Mutations in a minibinder against RPC9

The surface that the binder covered on its target, DNA-directed RNA polymerase III subunit RPC9 from Araneoidea, was a largely nonpolar patch on neighbouring helices, bordered by charged side chains and by loops rich in serine and proline. The binder was a helical protein of 69 residues. All structures and outcomes here were computed, so every change in binding is a prediction rather than a measurement.

Target sequence: MHPDATDPYAQIKNELINRSGESSQQEIRKLLSGEELGSRKPSELLRNMKRHAESLNVDNKLMTKLFLQHLPSSVQTILAAVSDLTLDKAADIADRILEVSPSPIETFSVSNKKEQP

Starting binder sequence: SARAMIRLIARVLVAADLAKAGRRRRAIRRARRALRITNRMIRTEPGYRPALYAIKRFLSSLLYRLENN

Co-folded model of the target and the binder:
């Protein structure tokens, strides 16, 4: 009863189910919901992730990996370069960068027709 | 080095905070300084280049918006 095992998130999900039991699958799904940040602040996302992880056996290292994966790729790249960053500090940095950059993709990539008025 | 990256990110955050607060001229000064450091570190810190290029793009975009408003 297993999707394609080549997905690293599938492996993380199975590990969490093994630690926490199958009854925890809904909380695991909420924790791993792989959609991008959307309109939420990174710190708000982190707070929600922590709530879903309270009943799960998730250490800080795994939490940090999961949290970074929800961020825009540019912010993820910046934060990943700073090892030993605490999770709360990473969220604070992400909040502050994104506050002045509404869409990292639109902002960083410069639209395909940047020369258009 | 990791310490240099942490210090650079702190400068980037100061510039972002000033921009959010409407401190336009101060935000420009801090962003320009952070950008100069970023450009230097792209040469001296090859192991951090992906992050440095992401920082450079952020700072360049921020400066463009600040200087054209």
């Amino acid at each position: 009863m297993h999707p394609d095992a080549t997905d690293p998130y599938a492996q993380i999900k199975n590990e969490l189910i093994n630690r926490s039991g199958e009854s925890s699958q809904q909380e695991i799904r909420k924790l791993l919901s792989g959609e991008e940040l959307g309109s939420r602040k990174p710190s708000e996302l982190l707070r929600n992730m922590k709530r879903h992880a309270e009943s799960l056996n998730v250490d800080n290292k795994l939490m940090t990996k999961l949290f970074l994966q929800h961020l825009p790729s540019s912010v993820q790249t910046i934060l990943a370069a700073v090892s030993d960053l605490t999770l709360d500090k990473a969220a604070d940095i992400a909040d502050r960068i994104l506050e002045v950059s509404p869409s990292p993709i639109e902002t960083f990539s410069v639209s395909n027709k940047k020369e258009q008025p | 080095s990791a310490r240099a990256m942490i210090r650079l990110i702190a400068r980037v955050l100061v510039a972002a905070d000033l921009a959010k607060a409407g401190r336009r001229r101060r935000a420009i000064r801090r962003a320009r300084r952070a950008l100069r450091i970023t450009n230097r570190m792209i040469r001296t810190e090859p192991g951090y280049r992906p992050a440095l290029y992401a920082i450079k793009r952020f700072l360049s975009s921020l400066l463009y918006r600040l200087e054209n408003n």

At the start, the binder's first helix set I9 against the target's I78 and V82, and L13 against its I93 and R96. Further along that helix, D17 formed a salt bridge with the target's R96, and K20 lay against its E99. The binder's loop residue Y48 covered the target's A81. From the third helix, A51, A54 and I55 met the target stretch containing S74, T77 and I78, while F58, L62 and R65 met the stretch from I97 to S101. Each new design carried one mutation in the running best, initially this starting binder, and was compared with it.

The first design carried R23E and ranked lower than the start. This binder loop position had no steady contact with the target as either arginine or glutamate. The mutation reversed a charge, but the contacts did not explain the loss, and R23 was kept.

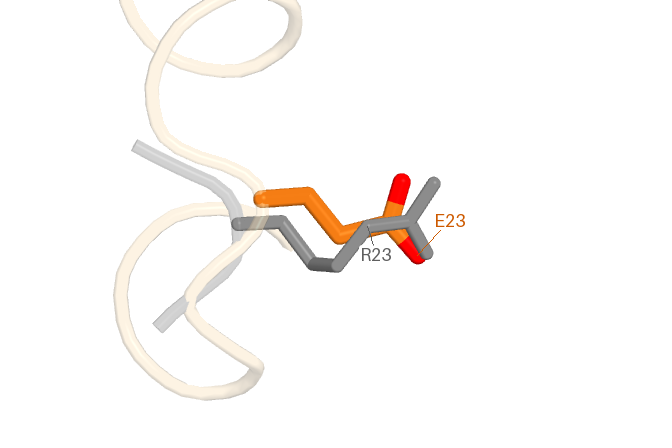
R23E, with no target residue near enough to draw; close-ups show the old side chain in gray, the new one in orange and target residues in blue. The close-ups each come from a single predicted structure, whose polar contacts are dashed; the discussion ignores those that don't recur across predictions.

With F58H, in the third helix, predicted binding was stronger. The phenylalanine had rested against the target's I97, V100 and S101. Histidine stayed against I97 and S101, reached P104, and formed hydrogen bonds with S74 and S101, including the backbone of the latter. Elsewhere, the binder's I9 lost its contact with the target's V82. A ring with polar nitrogens plausibly suited a site where nonpolar side chains met serines. This design became the running best.

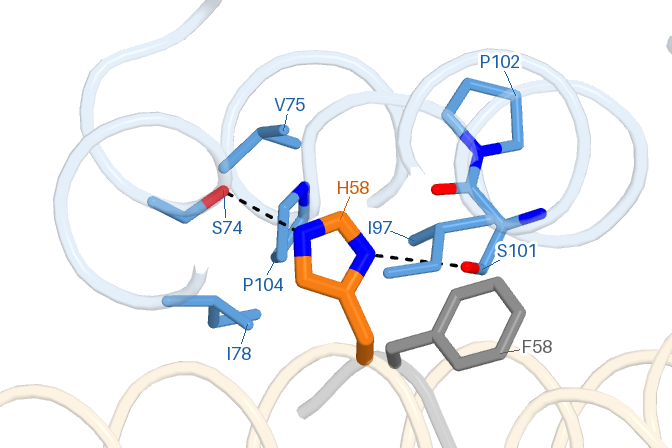
F58H among the target's S74, V75, I78, I97, S101, P102 and P104.

A51N ranked far lower. The alanine, in the third helix, had sat against the target's T77, and with asparagine the binder could not be placed on the target reliably. No new contacts could therefore be read, though a larger, polar side chain may have been hard to fit where the helices came close.

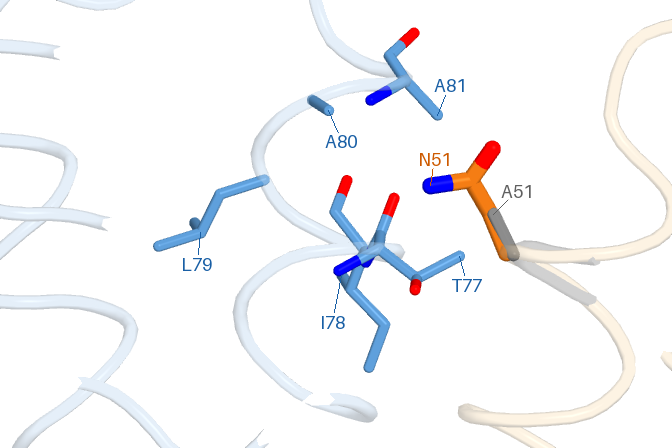
A51N, laid onto the earlier design's pose, beside target residues T77 to A81.

Predicted binding was much weaker with I6V, in the first helix. In the running best, the isoleucine lay against the target's V82; the valine variant had no dependable bound arrangement. Valine is shorter by one carbon and offers no polar interaction in exchange, but that seemed a thin explanation for so large a fall.

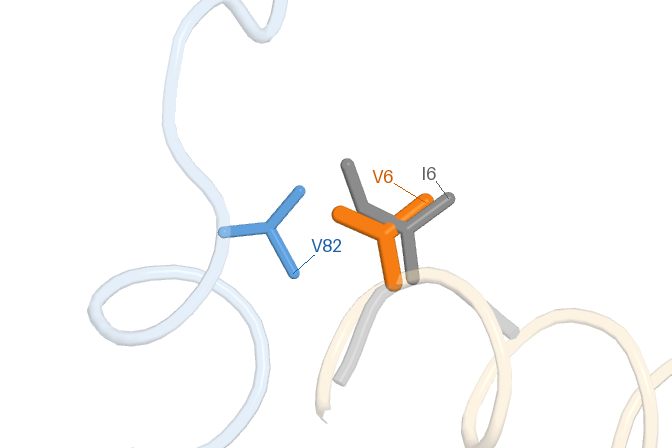
I6V next to the target's V82.

R65D also ranked far lower. The arginine, in the third helix, only grazed the target's V100 and P102 in the running best, although it had hydrogen-bonded to the V100 backbone at the start. With aspartate, the position of the binder became uncertain. A short, negative side chain cannot donate a hydrogen bond to a backbone carbonyl and might have been repelled there, but the light contacts of R65 left the cause unclear.

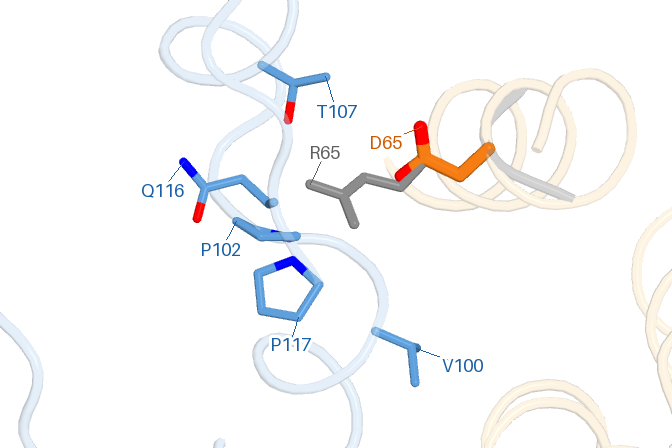
R65D, laid onto the earlier design's pose, with the target's V100, P102, T107, Q116 and P117.

For L13Y, predicted binding was far weaker. The leucine, in the first helix, had nestled against the target's I93 and R96, whose long side chain offers a nonpolar stem as well as a charged tip. No trustworthy complex emerged with tyrosine, perhaps because its rigid ring and hydroxyl needed more room than the site allowed.

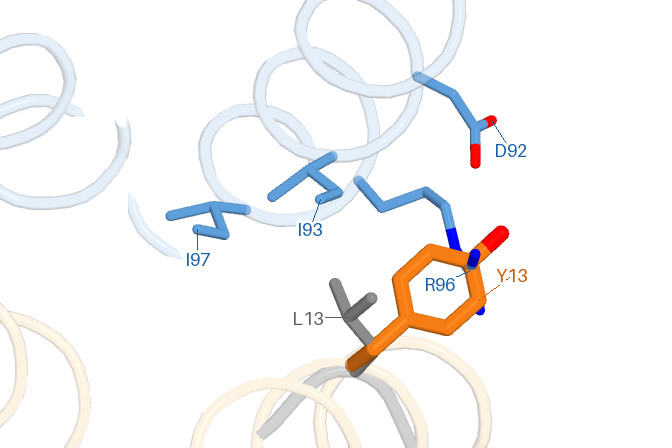
L13Y, laid onto the earlier design's pose, near the target's D92, I93, R96 and I97.

The design with R57S ranked higher. The arginine, in the third helix, had only brushed the target's S74 and P104, whereas the serine lay against the target's F108. Removing a long, charged side chain that did little at the interface may have let this part of the target settle closer. The running best now carried F58H and R57S.

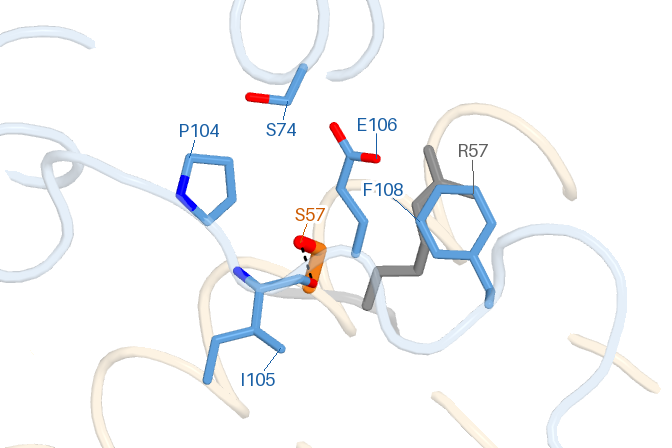
R57S with the target's S74, P104, I105, E106 and F108.

L13Y, tried again on this new background, ranked far lower. Leucine had still been lodged against the target's I93 and R96, and tyrosine again left the binder without a credible placement. The repeat supported the inference that the site suited a compact aliphatic side chain better than a large aromatic one.

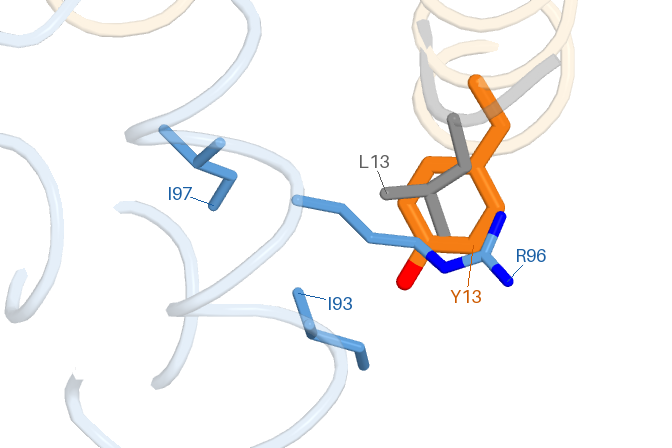
L13Y beside the target's I93, R96 and I97.

I6D made predicted binding stronger. By this stage the isoleucine was making only marginal contact with the target's V82. Aspartate instead formed hydrogen bonds with the target's loop residue S83, through both its side chain and its backbone. A carboxylate is a good acceptor for hydroxyl and amide groups, which could explain why it succeeded where the similarly small but nonpolar valine had not. The gain came even though the binder's K20 now lay near the target's K41, a like charge. I6D joined F58H and R57S in the running best.

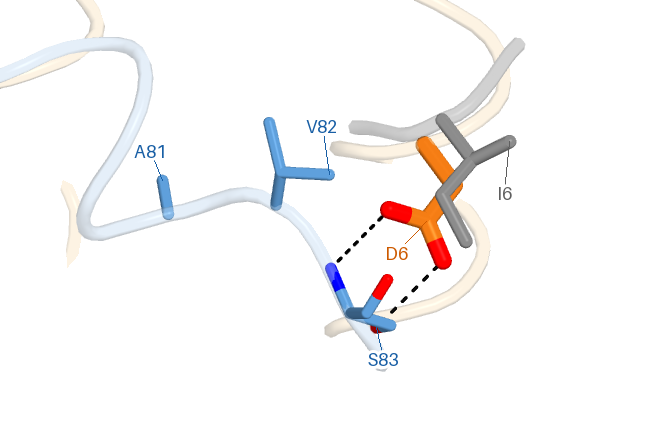
I6D alongside the target's A81, V82 and S83.

Y64F left the ranking about the same. Neither residue at this position in the third helix held a steady contact with the target, so the lost hydroxyl apparently had no part in recognition. The tyrosine stayed.

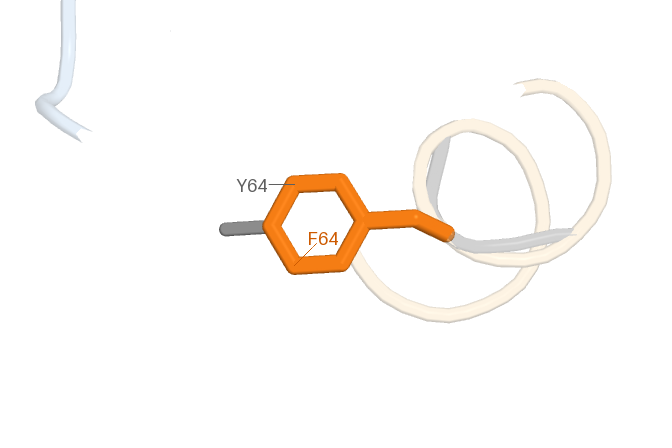
Y64F, with the old binder laid onto the new pose and no target residue near enough to draw.

Predicted binding was essentially unchanged by S61L, also in the third helix. Serine had hydrogen-bonded to the backbone of the target's S103 and touched I105. Leucine gave up those interactions and leaned on the target's S101, P104 and F108. Nonpolar contact seemed to have roughly repaid the lost hydrogen bond, and the mutation was not kept.

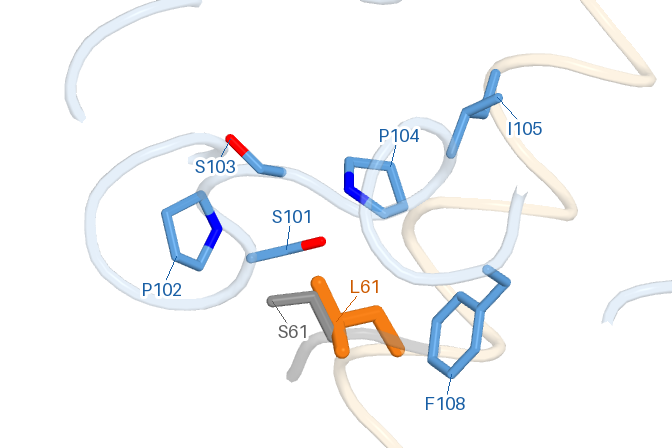
S61L facing target residues S101 to I105 and F108.

I9N ranked lower. The isoleucine, in the first helix, had pressed against the target's I78, while asparagine only skimmed I78 and V82. The effects reached further: the binder's A19 lost its contact with the target's V100, and the binder's H58 lost its hydrogen bond to S74 and a backbone hydrogen bond to S101. A polar amide was probably a poor partner for this nonpolar patch, and its looser fit may have shifted the whole binder.

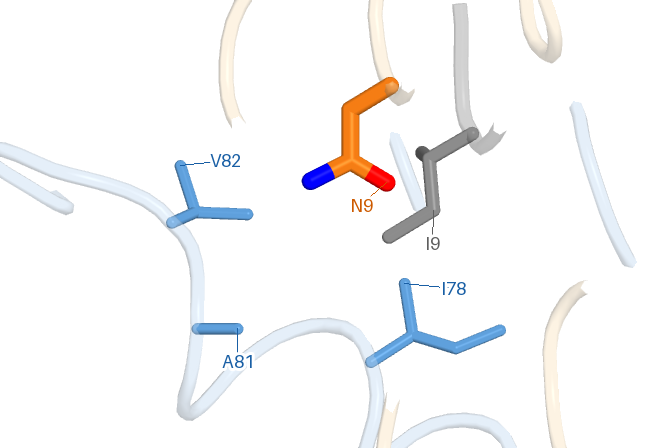
I9N opposite the target's I78, A81 and V82.

With A19V, the design ranked about level with the running best. Both alanine and valine lay against the target's V100 from the first helix. In the variant, the binder's A16 also reached V100, and its K20 formed a salt bridge with the target's E99. These additions brought no clear advantage, so alanine remained.

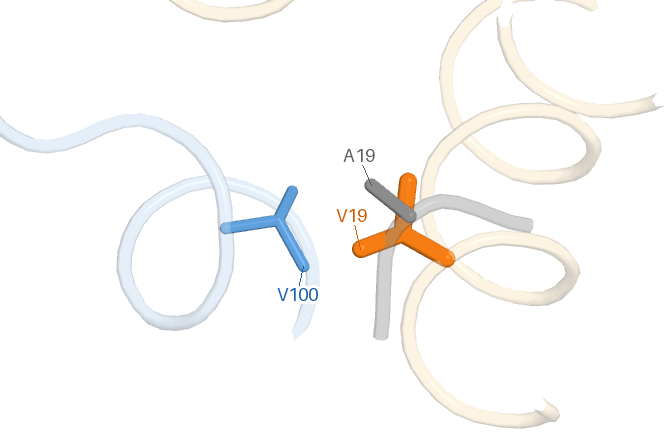
A19V next to the target's V100.

L62V made little difference to predicted binding. Valine preserved the contact that leucine had made from the third helix to the target's V100. The binder's H58 lost the same hydrogen bonds to the target's S74 and S101 as it had with I9N, this time without evident cost, which suggested that their loss alone had not caused that earlier decline. L62 was retained.

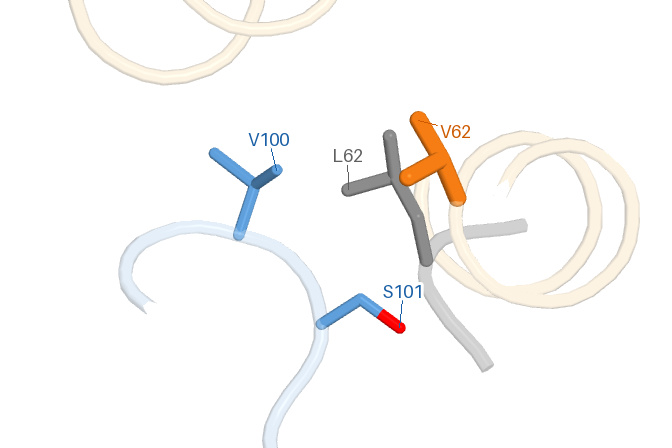
L62V near the target's V100 and S101.

K20R, in the first helix, ranked much the same. Lysine had lain against the target's E99 and close to its positively charged K41. Arginine did both and added a salt bridge with E99. As with A19V, a bridge here gave no clear gain, possibly because water competes well for exposed charges and the like charge remained nearby. The lysine was kept.

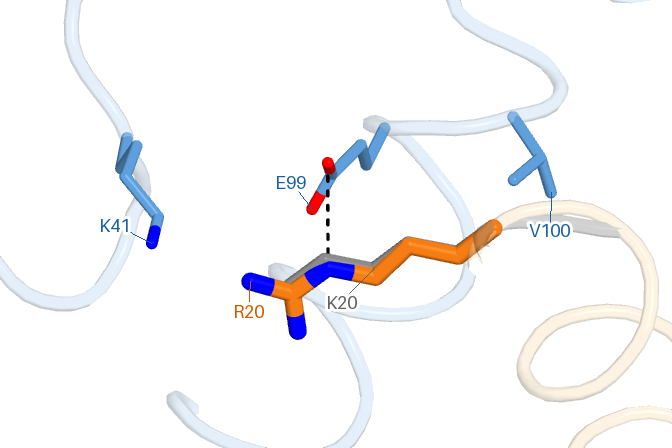
K20R with the target's K41, E99 and V100.

Predicted binding held roughly steady with K56N. Neither lysine nor asparagine at this third-helix position engaged the target consistently. The binder's neighbouring S57 gained a contact with the target's P104, but the running best was not displaced.

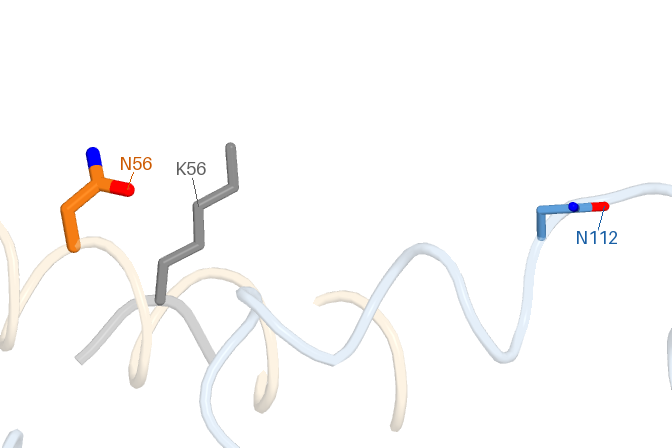
K56N and the target's N112.

The loop mutation Y48W produced no real change in rank. Tryptophan covered the target's A81 as tyrosine had. The binder's I9 gained a contact with A81, while its A51 lost the one with the target's T77. Either aromatic ring seemed to serve, and tyrosine stayed.

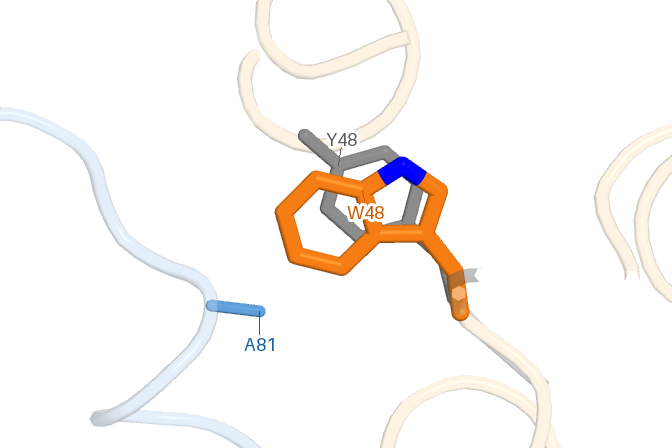
Y48W beside the target's A81.

H58F, which restored the starting residue, ranked about the same as the running best. Phenylalanine lay against the target's I97 and V100, without the histidine's hydrogen bonds to S74 and S101 or its contact with P104. The binder's I9 also lost contact with the target's I78, and its A19 with V100. Histidine had ranked higher when first introduced, so its advantage may have depended on the background, mattering less once S57 and D6 were present. It was nevertheless carried forward.

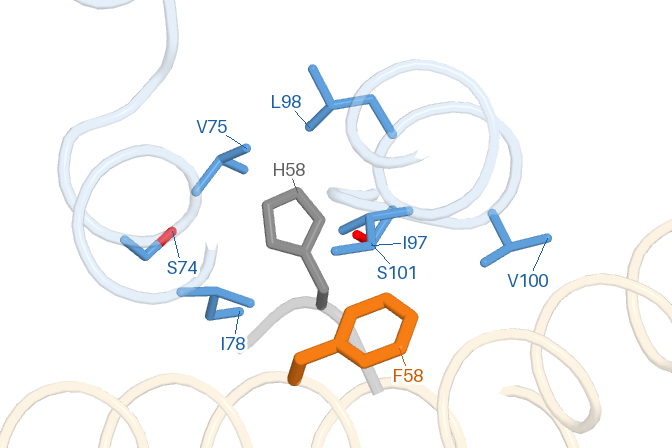
H58F among the target's S74, V75, I78, I97, L98, V100 and S101.

P50K left predicted binding about where it was. The proline, in the third helix, had made only glancing contact with the target's T77. Lysine lay more fully against that residue, but the closer contact earned no clear benefit and the mutation was set aside.

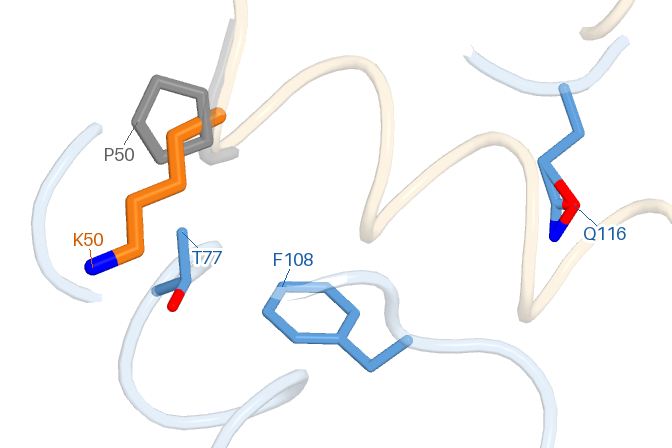
P50K with the target's T77, F108 and Q116.

The best design overall thus carried I6D, R57S and F58H. It ranked far higher than the starting binder, and its interface was predicted with confidence.

Final binder sequence: SARAMDRLIARVLVAADLAKAGRRRRAIRRARRALRITNRMIRTEPGYRPALYAIKSHLSSLLYRLENN

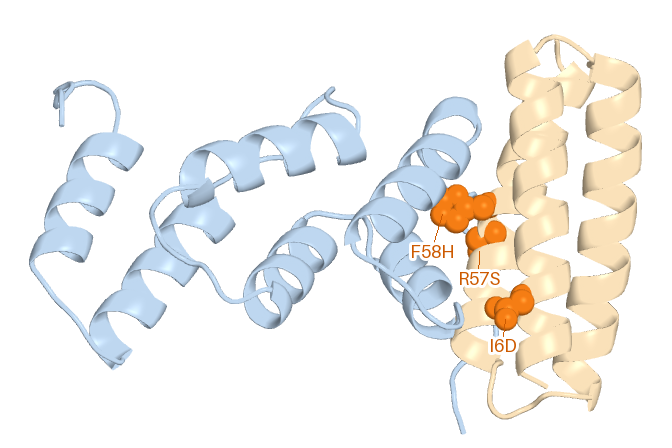
The final complex, with the target in pale blue, the binder in pale orange and the side chains that differ from the start as orange spheres.

Taken together, the predictions favored a binder with close-fitting nonpolar side chains at the centre of this surface: isoleucine at position 9 against the target's I78, leucine at 13 against its I93 and R96, and alanine at 51 against its T77. The binder's A54 and I55 on the target's I78, and its D17 salt bridge with R96, were present in both the starting and final designs but were never tested. Either of the aliphatic residues tried at 19 and 62 served against the target's V100, as did either aromatic residue at 48 against its A81.

Around that centre, the predictions favored aspartate at binder position 6 to accept hydrogen bonds from the target's S83, serine over arginine at 57, and arginine at 65 beside the target's V100 backbone. Position 58 took a ring against the target's I97, with histidine preferred in the starting background and phenylalanine its equal later. The choices to avoid were asparagine at 9 or 51, tyrosine at 13, valine at 6, and an acidic residue in place of arginine at 23 or 65. Added contacts at 20, 50 and 61 did not by themselves make predicted binding stronger.